Client: My target is a chemotaxis protein from Undibacterium, possibly a single domain: MDLESAIGKHAEWKVKFRAAISKNQKMDIAHVGNVHICEFGTWLDGDGKKQHMHLPEFSSLVEIHKHLHQEAVKVASLINAGKYPEAEAALSGASYSEASKNMSAGVMKLKKAVQVR

My starting design is a 71-residue minibinder: SKKEFILRLADILDMIYLIAQRIKVSAESKIAENVEDEEEKERLKERVSDEYDKMEDFLDSKHRELRKALQ

What does the site look like?

Consultant: It is a helical surface met by two binder helices. On helix 1, binder Y17 and L18 cover the patch around target A11 and V15. On helix 2, binder D60 pairs with target K14 and R18, while R67 of the binder lies against target I21, Y84 and E88. All structures and binding outcomes here are computed predictions, not measurements.

Client: What would you expect from D to Q at position 60 with R to W at position 67?

Consultant: Expect weaker binding, likely. Both helix 2 residues start with salt bridges, D60 to target K14 and R18, and R67 to target E88. The variant has no reliable pose. Losing those charge pairs may be why, but the edits cannot be separated. The starting design stays.

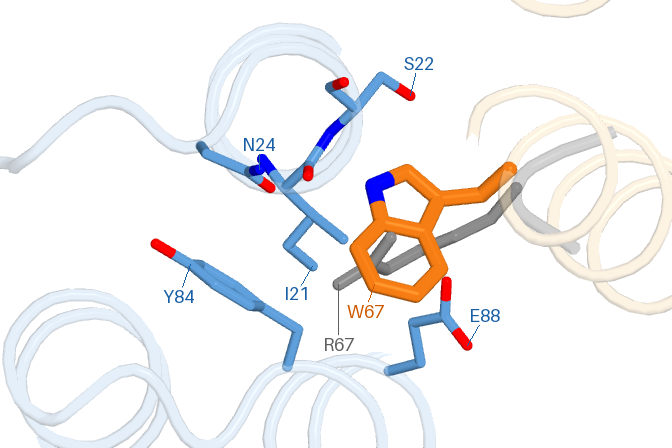
R to W at position 67, overlaid on the earlier pose, with the old side chain gray, the new orange, and target residues including I21, Y84 and E88 blue. Throughout, dashed lines are the polar contacts of just the one model drawn; the text follows the consensus of the predictions, so the two can differ.

Client: Predict the consequence of A to I at position 32 with R to F at position 67.

Consultant: Probably stronger engagement. On helix 1, A32 has no steady contact, whereas I32 reaches target M108. Binder F67 gives up the bridge to target E88 and rests on I21, Y84 and P85. Both edits plausibly bury more nonpolar surface, and both carry forward in the best design so far.

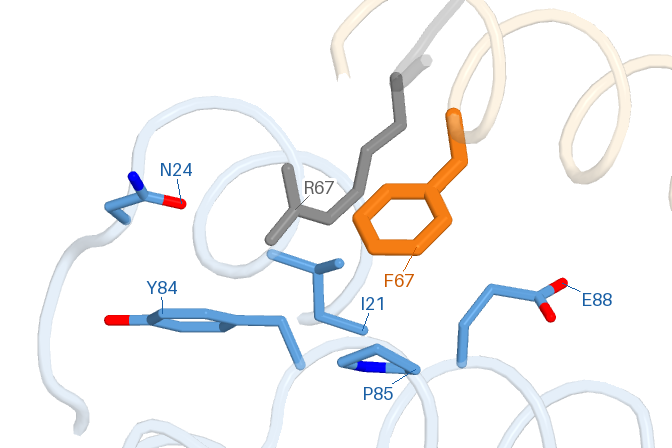
R to F at position 67, with target I21, Y84, P85 and E88.

Client: If we introduce H to M at position 63, should the binder improve?

Consultant: No, expect a large decline. H63 on helix 2 lies against target R18, and with methionine the binder cannot be placed confidently. A flat, polar ring may suit arginine in a way a flexible, nonpolar chain cannot.

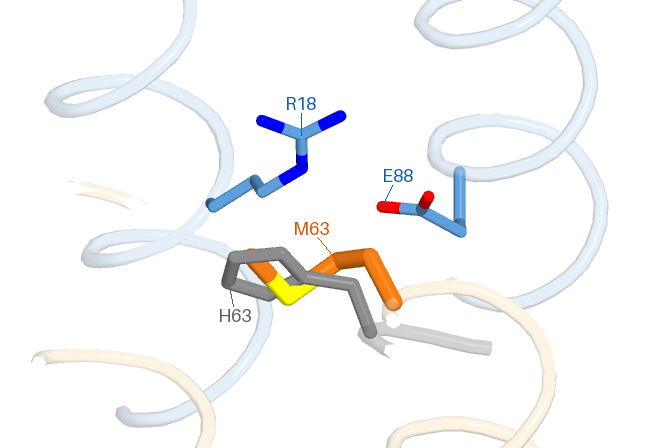
H to M at position 63, with target R18 and E88.

Client: What would you expect from S to M at position 29 with E to Q at position 38?

Consultant: Expect much weaker binding, likely. Binder S29 hydrogen-bonds to target E4, and binder E38 pairs with target K112. Methionine lacks the hydroxyl and glutamine the charge, so either loss could matter, but no dependable pose emerges to show new contacts.

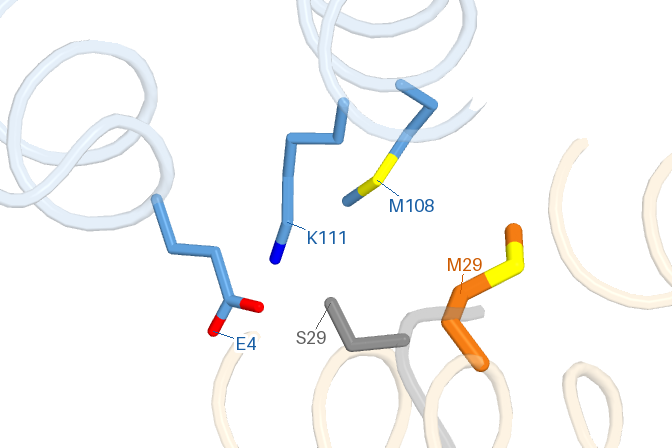
S to M at position 29, overlaid on the earlier pose, with target E4, M108 and K111.

Client: Predict the effect of E to D at position 56 with R to A at position 64.

Consultant: Probably no change in engagement. On helix 2, the shorter D56 loses the bridge to target K14. Binder A64 drops a hydrogen bond to target S92 and only grazes E88. Gains elsewhere, including binder D14 pairing with target R18, may compensate. Neither edit is kept.

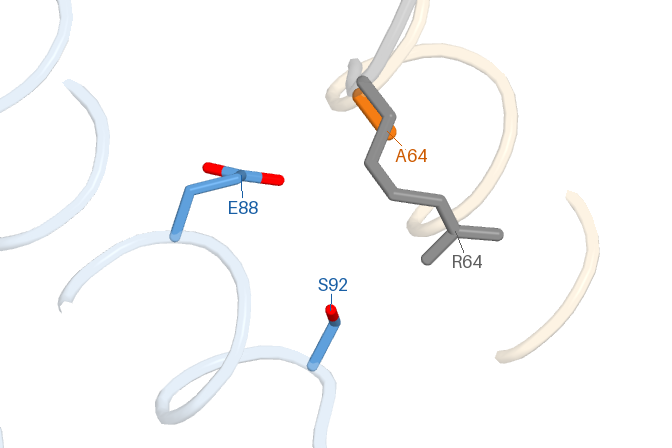
R to A at position 64, with target E88 and S92.

Client: Should K to Y at position 24 with E to D at position 56 improve things?

Consultant: No, expect a decline. Position 24 on helix 1 only brushes target S104 with either residue, and this time binder D56 keeps the bridge to target K14. The contacts don't explain this result.

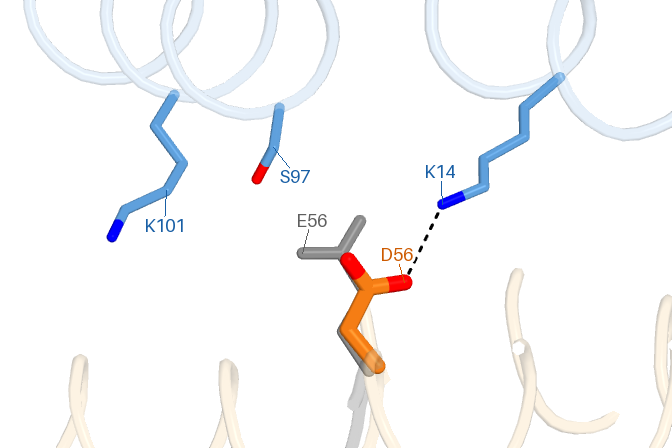
E to D at position 56, with target K14, S97 and K101.

Client: What would you expect from E to D at position 38?

Consultant: Expect roughly unchanged binding. Either acid on helix 2 pairs with target K112, whose flexible side chain perhaps accommodates the shorter reach. The binder keeps E38.

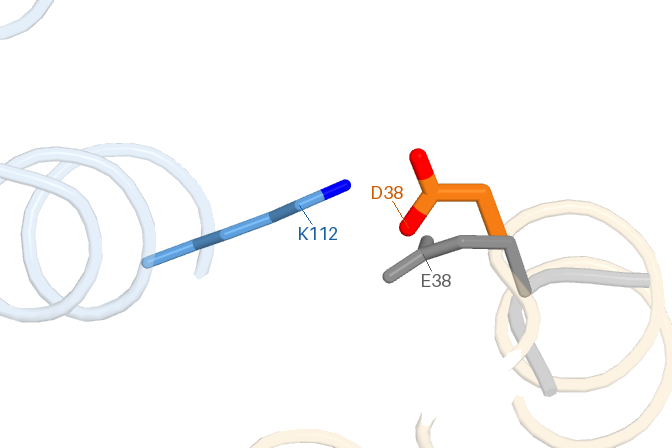
E to D at position 38, with target K112.

Client: Predict the consequence of I to V at position 32.

Consultant: Probably weaker engagement. Binder V32 still meets target M108 and also touches K112, so the contacts alone don't account for it. Isoleucine's extra carbon may fill the space better, and I32 stays.

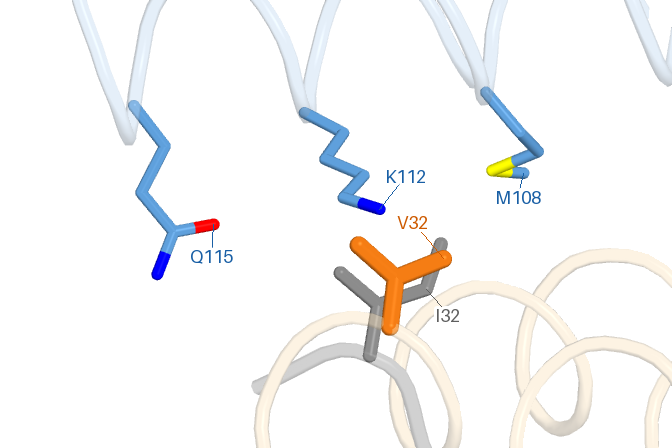
I to V at position 32, with target M108, K112 and Q115.

Client: If we introduce A to I at position 10 and K to M at position 45, should the binder improve?

Consultant: Yes, improvement expected. Neither original residue has a steady contact. Now I10 on helix 1 skims target S22, and M45 on helix 2 settles against target M108, a natural nonpolar partner. Binder D14 also pairs with target R18. Neither edit can take sole credit, and both join the best design so far.

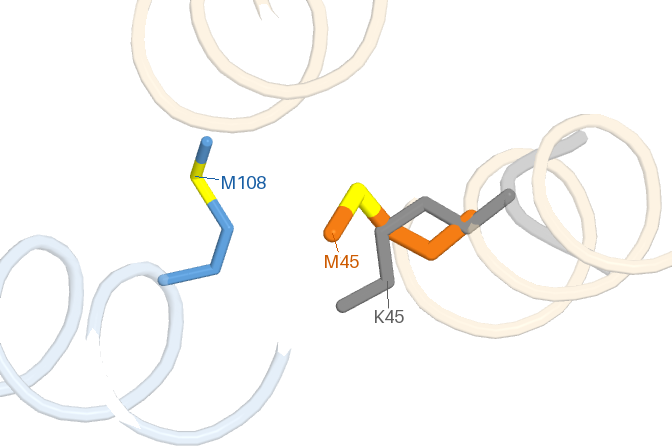
K to M at position 45, with target M108.

Client: What would you expect from E to L at position 28 with F to K at position 67?

Consultant: Expect far weaker binding, likely. Beforehand, binder E28 touches target M108, and binder F67 covers target I21, Y84, P85 and E88. The variant has no trustworthy pose. Lysine may cover that largely nonpolar patch poorly, though this pair alone cannot assign blame.

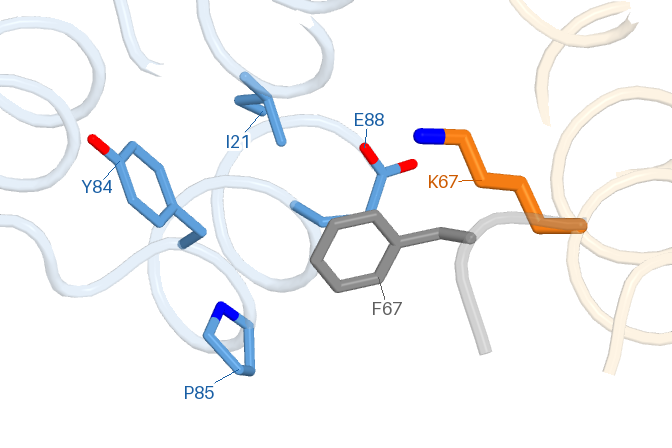
F to K at position 67, with target I21, Y84, P85 and E88.

Client: Predict the effect of E to D at position 46.

Consultant: Probably no change in engagement. This helix 2 position makes no lasting target contact with either acid, and the charge is the same. The edit is not kept.

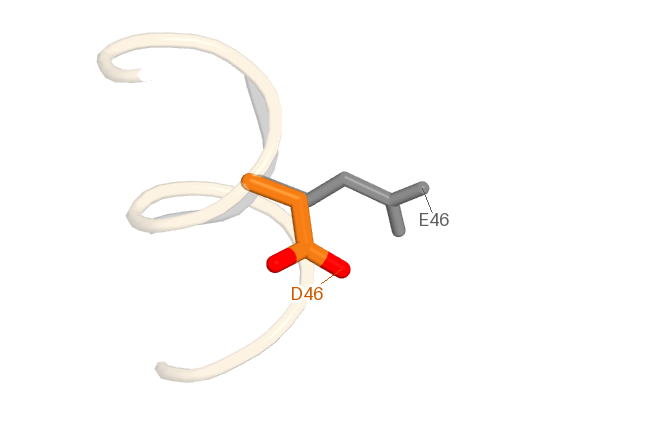
E to D at position 46, with no target residue near enough to draw.

Client: Should E to L at position 28, on its own, improve the binder?

Consultant: Yes, improvement expected. Both side chains reach from helix 1 to target M108, but leucine presumably suits methionine better than a charged group does. Nearby, binder I32 leaves target M108 and leans on Q115, while binder M45 gains target K112. L28 joins the best design so far. This also points to binder K67 as the likely problem in the earlier pair.

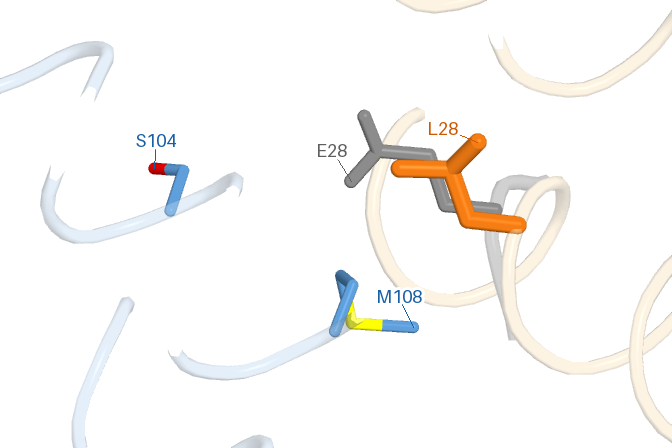
E to L at position 28, with target S104 and M108.

Client: What would you expect from E to D at position 38 in this newer design?

Consultant: Expect roughly unchanged binding. Here binder D38 loses the bridge to target K112, which suggests that this pairing contributes little. Again the binder keeps E38.

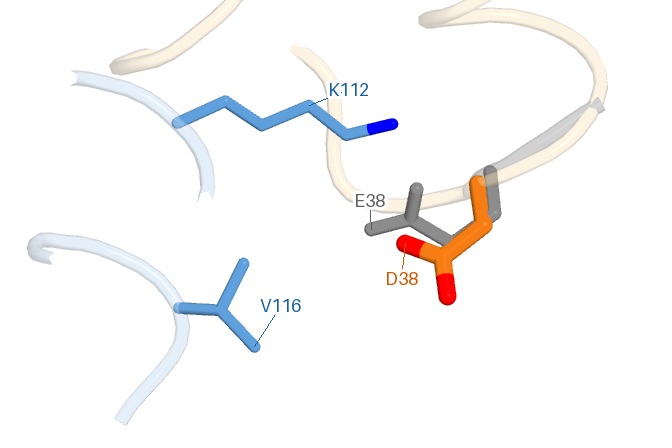
E to D at position 38, with target K112 and V116.

Client: Predict the consequence of D to P at position 53.

Consultant: Probably much weaker engagement. Both residues touch target K101, but contacts shift along helix 1, where binder I10 loses target R18. Proline lacks a backbone NH and may distort helix 2. It also removes a negative charge beside a lysine.

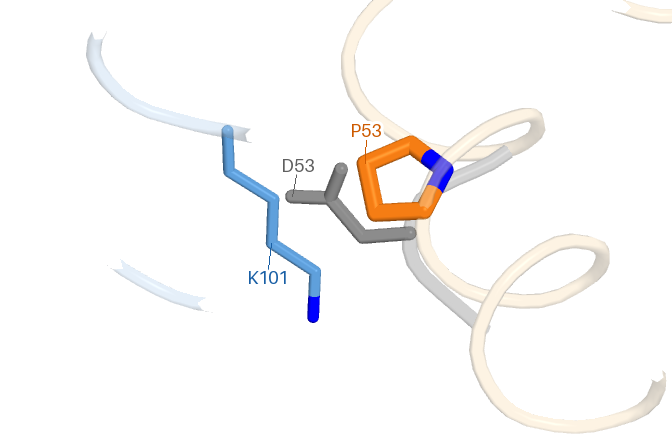
D to P at position 53, with target K101.

Client: If we introduce R to K at position 22, should the binder improve?

Consultant: No, expect no meaningful change. Neither residue at this helix 1 position holds a steady target contact, and both are positive. R22 remains.

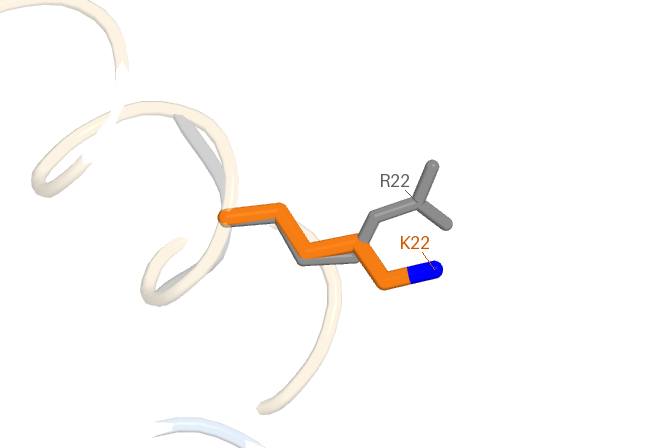
R to K at position 22, with no target residue near enough to draw.

Client: What would you expect from S to N at position 29 with D to F at position 53?

Consultant: Expect much weaker binding, likely. Binder N29 retains the hydrogen bond to target E4, and binder F53 still touches target K101, but binder D57 loses its bridge to that lysine. Both variants replacing D53 fare badly, hinting that a small acid suits the spot, although N29 may share responsibility here.

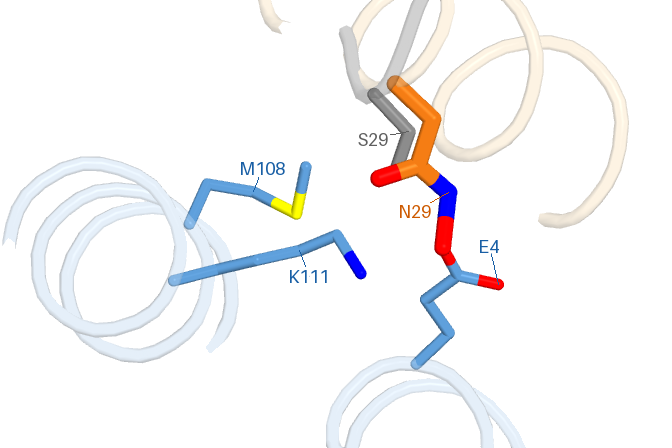
S to N at position 29, with target E4, M108 and K111.

Client: Which design is best overall?

Consultant: The one carrying I10, L28, I32, M45 and F67. It has a confidently modelled interface and is predicted to be far better than the start: SKKEFILRLIDILDMIYLIAQRIKVSALSKIIENVEDEEEKERLMERVSDEYDKMEDFLDSKHRELFKALQ

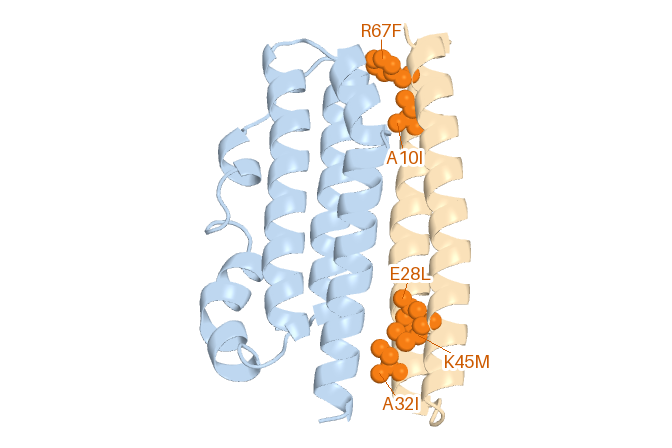
The final complex, with the target pale blue, the binder pale orange, and side chains that differ from the start as orange spheres.

Client: So what does this target want from a binder?

Consultant: The predictions favor nonpolar side chains in two regions. Binder L28, I32 and M45 cover target M108, K112 and Q115, while binder F67 covers target I21, Y84 and P85. Single edits support L28 and I32, whereas M45, F67 and I10 arrive in paired edits.

Between those regions, the favored design surrounds target K14 and R18 with binder D14, D60 and H63, and sets binder D53 and D57 beside target K101. It also keeps binder Y17 and L18 over target A11, and the small, polar binder S29 at target E4.

The predictions argue against methionine at binder position 63, valine at 32, proline at 53 and probably lysine at 67. Paired edits also suggest caution about enlarging S29 or removing the acids at 53 and 60. Conservative swaps at 22, 38 and 46 are expected to gain nothing.